# Minibinder mutations against a Bacillales helix-turn-helix domain protein

The target is a helix-turn-helix domain protein from Bacillales.

Target sequence: MTKLEFLRRSRGLSQVELAERLGVHPTIIVHIERGYRKPYPKIREALADFFGISEARLFHEDGWPQKVDFENVV

Starting binder sequence: GFSQSEILFAKSDIKQVVGADSEADARNQARIFADQLRKLMTPSRIKALLERLEELGIFEEAVKEAGEPKAEENLEIVEEMFDELIAQ

All structures and effects described here come from computational prediction, and none has been measured in the lab.

## 1. L8M/N28R

With L8M/N28R, predicted binding is reduced relative to the starting design, which remains the template. Leu8, in binder helix 1, rests against the target's Val24 and His25, while Asn28 in helix 2 has no regular partner. Methionine is a more flexible hydrophobic residue and arginine adds positive charge, but the mutant has no reliable placement to show which matters.

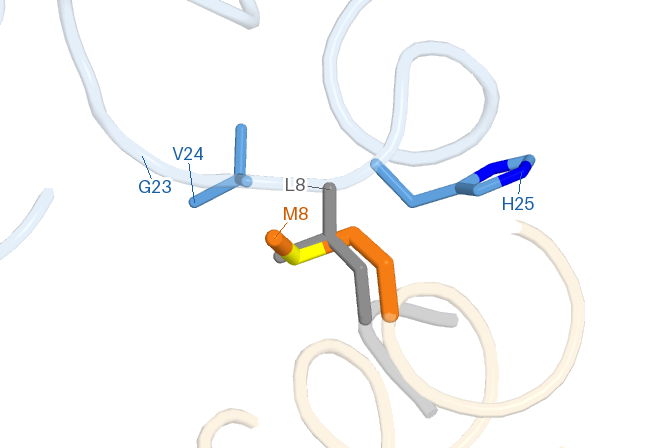
L8M beside target Gly23, Val24 and His25, with the old side chain in gray, the new one in orange and target residues in blue. The close-ups each come from a single predicted structure, whose polar contacts are dashed; the discussion ignores those that don't recur across predictions.

## 2. S5T/L8S/K15Y/Q16F

The modelled interface deteriorates with S5T/L8S/K15Y/Q16F, and the template is kept. In helix 1, Ser5 only grazes target His25, but Leu8 supplies hydrophobic packing that serine can hardly replace. Lys15 and Gln16 both lie against target Tyr40, and phenylalanine cannot reproduce Gln16's side-chain hydrogen bonding. These are plausible costs, though the mutant's position is uncertain.

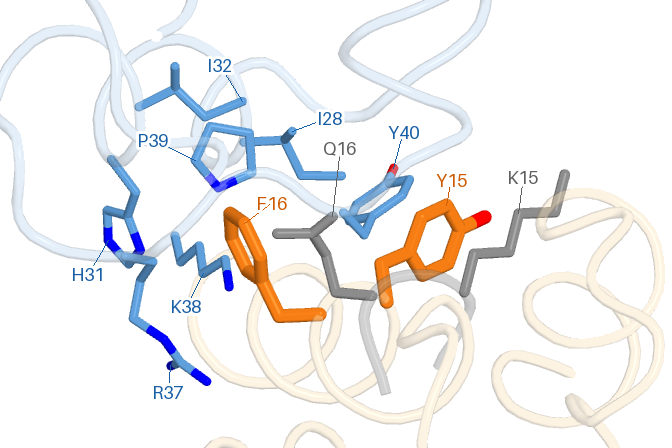
Q16F and K15Y near target Arg37, Lys38, Pro39 and Tyr40.

## 3. K15E

K15E is predicted to destabilize the complex and is not retained. Binder Lys15 lies along target Tyr40, and glutamate shortens the side chain and reverses its charge. With no dependable model of the bound mutant, lost packing cannot be told apart from an effect of the new carboxylate.

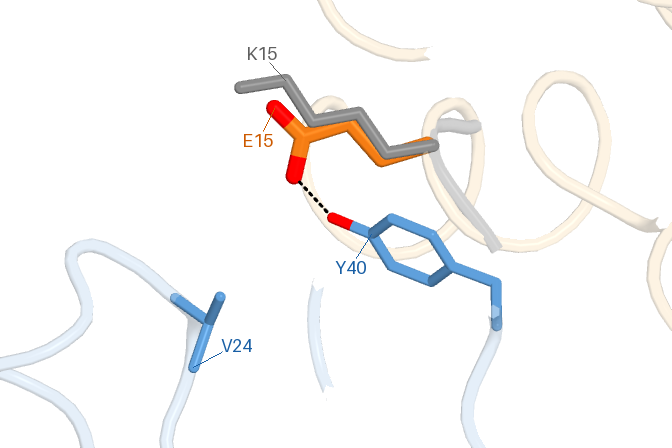
K15E with target Val24 and Tyr40.

## 4. L8Y/K15Y/Q16Y/I32Y

Predicted binding is greatly reduced by L8Y/K15Y/Q16Y/I32Y, so the template stands. The original side chains cover the target's Val24, His25, Arg37 and Tyr40, with Ile32 reaching Arg37 from binder helix 2. Bulky rings may not fit these close contacts, but no clear docking emerges to single out a position.

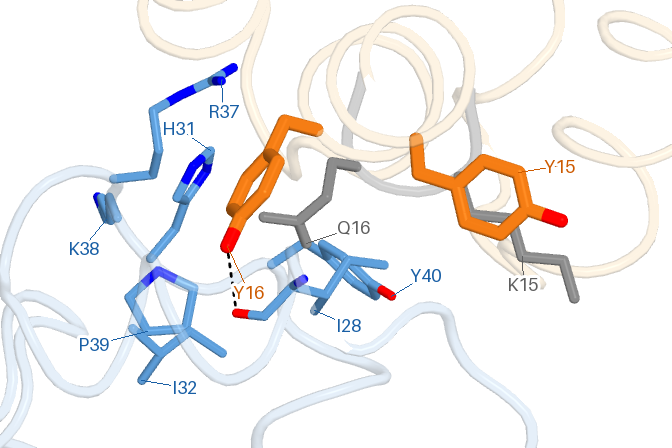
Q16Y and K15Y with target Ile28, His31, Ile32 and the Arg37 to Tyr40 loop.

## 5. Q16I/Q36P/E65H/A66M

Q16I/Q36P/E65H/A66M makes the modelled interface deteriorate sharply and is dropped. Binder Gln16 and Glu65 (helix 4) both hydrogen-bond to target Tyr40, whereas Gln36 and Ala66 are peripheral. Isoleucine has no polar side chain to offer, and proline at 36 could distort helix 2. The mutant cannot be placed reliably enough to check either idea.

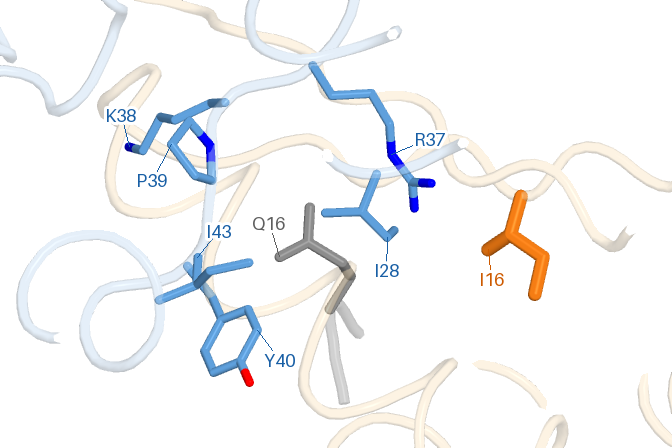
Q16I, overlaid on the template's pose, near target Ile28, Arg37, Tyr40 and Ile43.

## 6. L8K/D21E/Q29I/Q36R

L8K/D21E/Q29I/Q36R is predicted to destabilize the complex strongly, leaving the template in place. In the template, the binder's loop residue Asp21 forms salt bridges with target Lys38 and Arg44, and Gln29 in helix 2 hydrogen-bonds to Arg37 and the Lys38 backbone. Glu21 keeps its charge, but Ile29 cannot make those hydrogen bonds. Lys8 and Arg36 also add positive charge toward a basic surface. Any of this could contribute, as the bound arrangement is unresolved.

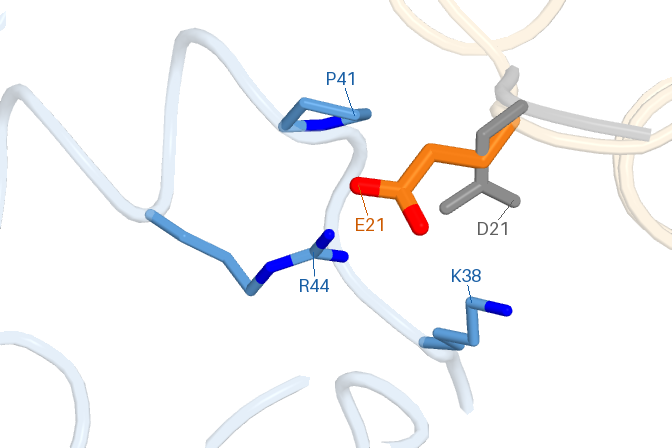
D21E, overlaid on the template's pose, with target Lys38, Pro41 and Arg44.

## 7. Q16N

With Q16N alone, predicted binding is greatly reduced, and glutamine stays. Binder Gln16 fits against target Arg37 and Tyr40 and hydrogen-bonds to the Tyr40 backbone. Asparagine has the same amide on a chain one carbon shorter. Although the mutant gives no trustworthy pose, the result suggests that the amide needs glutamine's full reach.

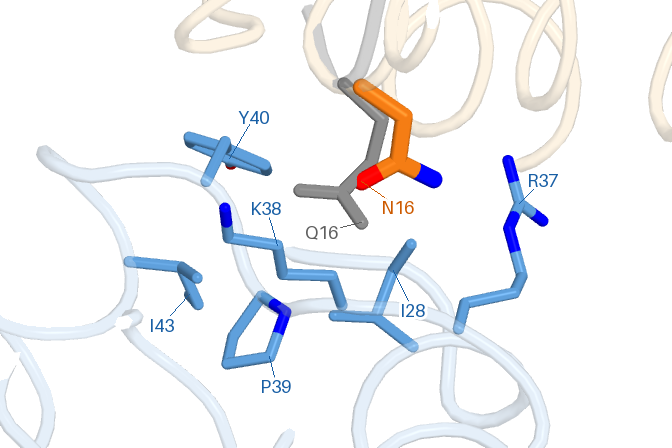
Q16N with target Ile28, Ile43 and the Arg37 to Tyr40 loop.

## 8. G19Q/D25Q/I32M/E65D

The modelled interface deteriorates badly with G19Q/D25Q/I32M/E65D, and none of these is kept. Gly19, at the end of binder helix 1, skims target Tyr40 and Pro41, where a side chain may lack room. Gln25 removes a negative charge beside target Lys38, Met32 reshapes the contact with Arg37, and Asp65 may fall short of Tyr40. The docking is too uncertain to apportion the loss.

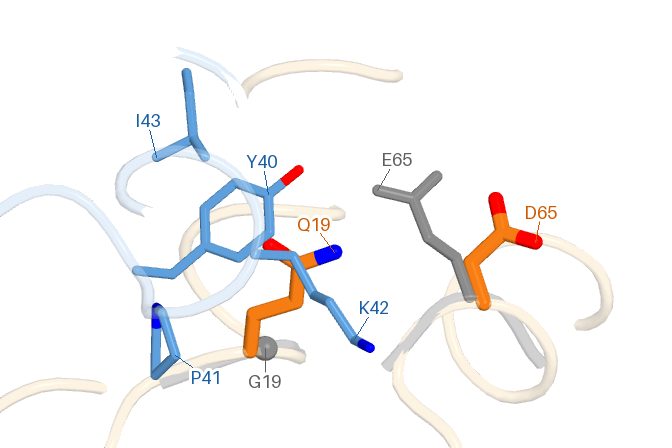
E65D and G19Q, overlaid on the template's pose, near target Tyr40, Pro41, Lys42 and Ile43.

## 9. A20L

A20L is predicted to destabilize the complex markedly, so alanine remains. Ala20 sits in the loop after binder helix 1 and only brushes target Tyr40, which does little to explain so large an effect. Leucine might crowd the target or shift the loop that carries Asp21, but no reliable bound structure confirms this.

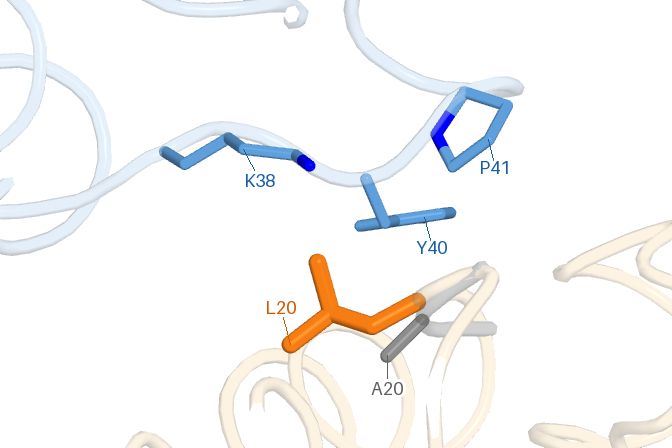
A20L, overlaid on the template's pose, with target Lys38, Tyr40 and Pro41.

## 10. D25P/I32K

For D25P/I32K, predicted binding is greatly reduced and the template is unchanged. Binder Asp25 and Ile32 lean on target Lys38 and Arg37, respectively. Proline removes an acid and may disturb helix 2, while lysine puts a positive charge next to arginine. Both seem unsuited to this basic loop, though the mutant's placement is unclear.

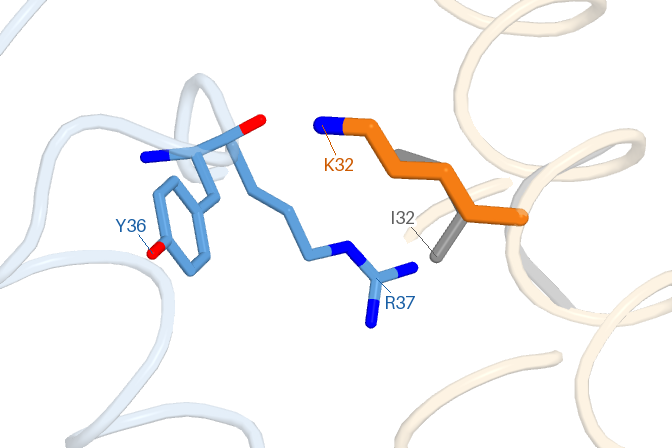
I32K, overlaid on the template's pose, beside target Tyr36 and Arg37.

## 11. S5D/L8M/Q29E/G67E

The modelled interface improves with S5D/L8M/Q29E/G67E, which becomes the template. Asp5 turns a glancing contact with target His25 into a hydrogen bond, and Met8 preserves the packing on Val24 and His25. Glu29 trades glutamine's hydrogen bonds for a salt bridge with target Arg37. Glu67, in a binder loop that had no steady contact at this position, pairs with target Lys42.

Elsewhere, binder Asp25 gains a salt bridge with Lys38, while Asp21 loses its bridges to Lys38 and Arg44 and Gln16 no longer rests on Arg37. Better charge matching is a likely reason for the net gain, but no single mutation can be credited.

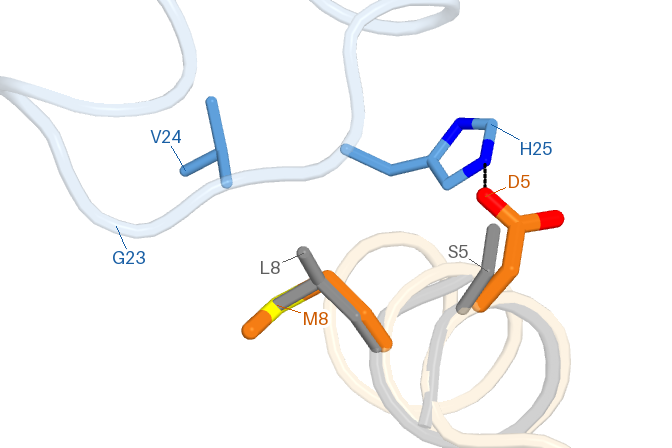
L8M and S5D with target Gly23, Val24 and His25.

## 12. D5L/E29Q/I32S/E67A

D5L/E29Q/I32S/E67A greatly reduces predicted binding and is discarded. It removes the binder carboxylates that engage target His25, Arg37 and Lys42, and shrinks the hydrophobic side chain lying on Arg37. No convincing pose remains. The result fits a role for the acids, although I32S could also contribute.

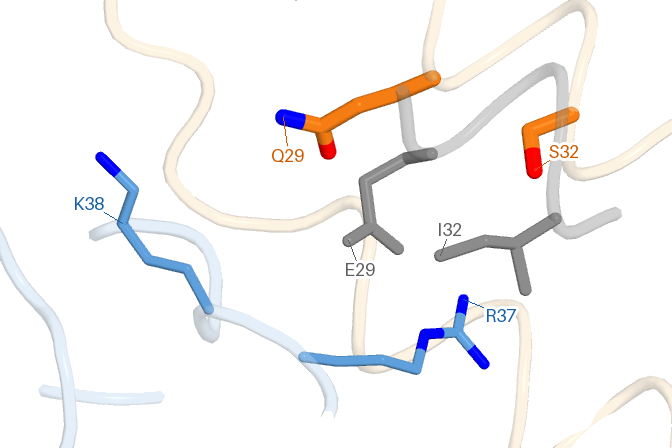
E29Q and I32S, overlaid on the template's pose, with target Arg37 and Lys38.

## 13. D13N/N28R

D13N/N28R is predicted to stabilize the complex, and both mutations join the template. In binder helix 1, Asn13 replaces aspartate's salt bridge to target Arg37 with a hydrogen bond. Arg28, where asparagine had no steady contact, approaches the like-charged target Lys38. These contacts do not explain the gain, though with Glu29 already paired to Arg37, another acid there may be unnecessary.

The template now holds both L8M and N28R, which were unfavorable together in mutant 1, so their effect appears to depend on the surrounding sequence.

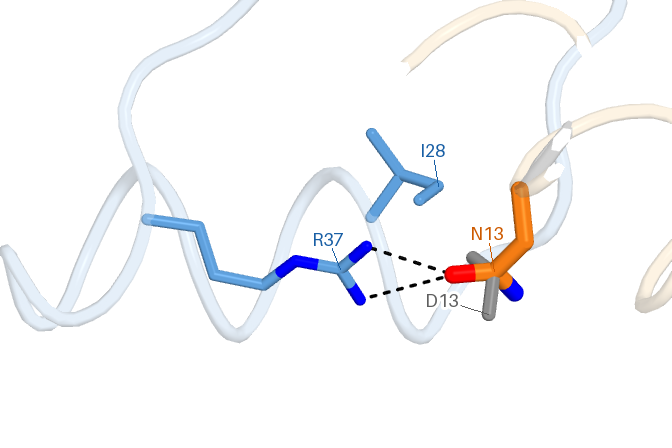
D13N with target Ile28 and Arg37.

## 14. N13H/E67N

With N13H/E67N the modelled interface deteriorates severely, so the template is retained. Binder Asn13 hydrogen-bonds to target Arg37, and Glu67 both lies against and pairs with Lys42. Histidine is bulkier than asparagine, and neutral Asn67 cannot form a salt bridge. The mutant's docking is uncertain, and either change may be responsible.

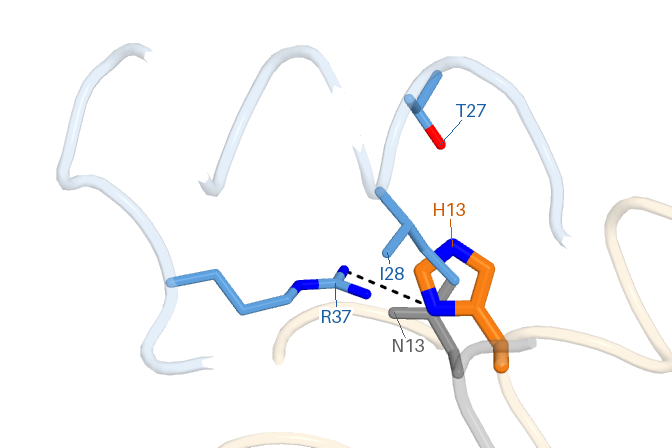
N13H with target Thr27, Ile28 and Arg37.

## 15. D5N/D21E/E29Q/Q36E

Predicted binding is reduced for D5N/D21E/E29Q/Q36E, which is not carried forward. Asn5 keeps the hydrogen bond to target His25. The longer Glu21 stays on Pro41 and adds a salt bridge with target Arg44, while Glu36 loses glutamine's faint contacts.

Gln29 exchanges the Arg37 salt bridge for packing and hydrogen bonds with Arg37 and the Lys38 backbone. Binder Asp25 gains packing on Lys38, but Gln16 loses a hydrogen bond to that residue's backbone. The losses around Arg37 and Lys38 may outweigh the new bridge.

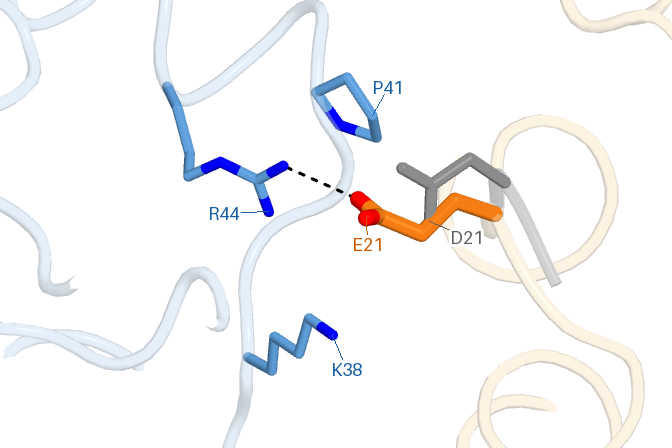
D21E with target Lys38, Pro41 and Arg44.

## 16. K15Q/E29L

K15Q/E29L is predicted to destabilize the complex substantially, and the template stays. Gln15 alters the binder side chain lying on target Tyr40, and Leu29 puts a hydrocarbon where a carboxylate paired with Arg37. Losing that pair is a plausible cause, but the mutations are not separated and the bound structure is unreliable.

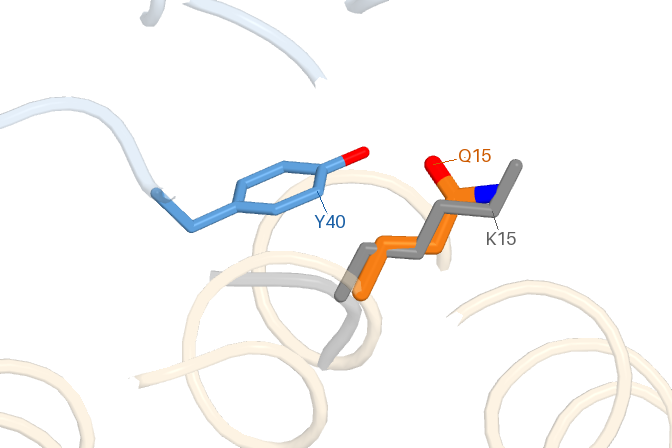
K15Q, overlaid on the template's pose, beside target Tyr40.

## 17. K15G

K15G improves predicted binding and enters the template. Binder Lys15 rested on target Tyr40, whereas glycine hardly touches it, so that packing appears dispensable. Removing the side chain may let helix 1 settle more comfortably against the target loop. This would fit the lack of benefit from glutamate alone, or from tyrosine and glutamine in combinations, but the contacts do not establish it.

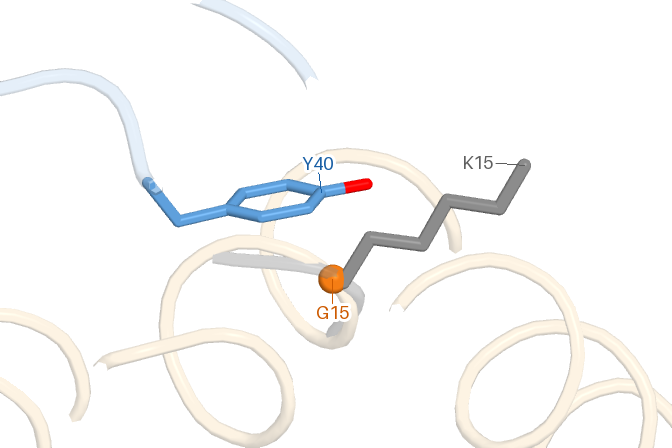
K15G beside target Tyr40.

## 18. R28M/E65K

The modelled interface deteriorates greatly with R28M/E65K, and neither mutation is adopted. In this template, binder Arg28 lies against target Trp64 and Glu65 only grazes Lys42. Met28 and Lys65 make the same contacts, so these offer no explanation. Losing arginine's attraction to the aromatic ring, or placing a positive charge near Lys42, could be involved.

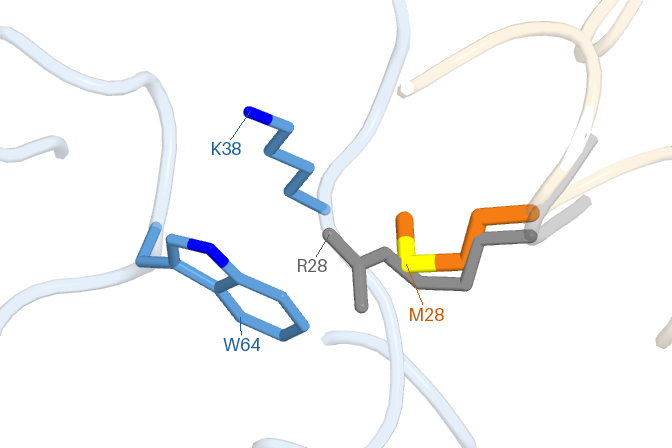
R28M with target Lys38 and Trp64.

## Final design and what the target favors

The best design is mutant 17, which carries S5D/L8M/D13N/K15G/N28R/Q29E/G67E. Its interface is modelled with confidence, and predicted binding is greatly improved over the start.

Final binder sequence: GFSQDEIMFAKSNIGQVVGADSEADARREARIFADQLRKLMTPSRIKALLERLEELGIFEEAVKEAEEPKAEENLEIVEEMFDELIAQ

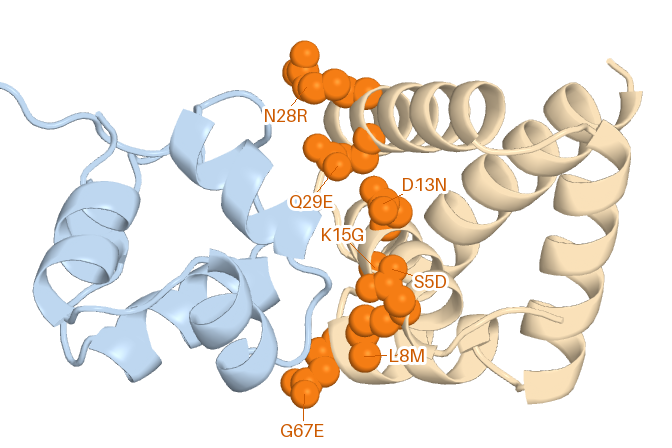
The final complex, with the target in pale blue, the binder in pale orange and the side chains that differ from the start as orange spheres.

The predictions favor acids placed against the target's basic loop: binder Glu29 at Arg37, Asp25 at Lys38 and Glu67 at Lys42. Polar Asn13 and hydrophobic Ile32 complete the contact with Arg37. Position 16 favors glutamine, which reaches the backbone of target Lys38 and Tyr40 and rests on Pro39 and Tyr40. Nearby, small residues are preferred, with glycine at 15 and alanine at 20, while Asp21 lies on target Pro41.

Around target Val24 and His25, the favored design uses hydrophobic Met8 and Phe9 with hydrogen bonds from Asp5 and Ser12, the last also touching target Ile28. Binder Arg28 covers target Trp64. Most of these preferences rest on contacts and combined mutations, and only positions 15, 16 and 20 are tested alone.

The predictions argue against shortening Gln16, putting leucine at 20 or glutamate at 15. Less directly, they disfavor neutralizing Glu29 or Glu67, placing lysine opposite the target's Arg37 or Lys42, crowding the interface with aromatic rings, and introducing proline into helix 2.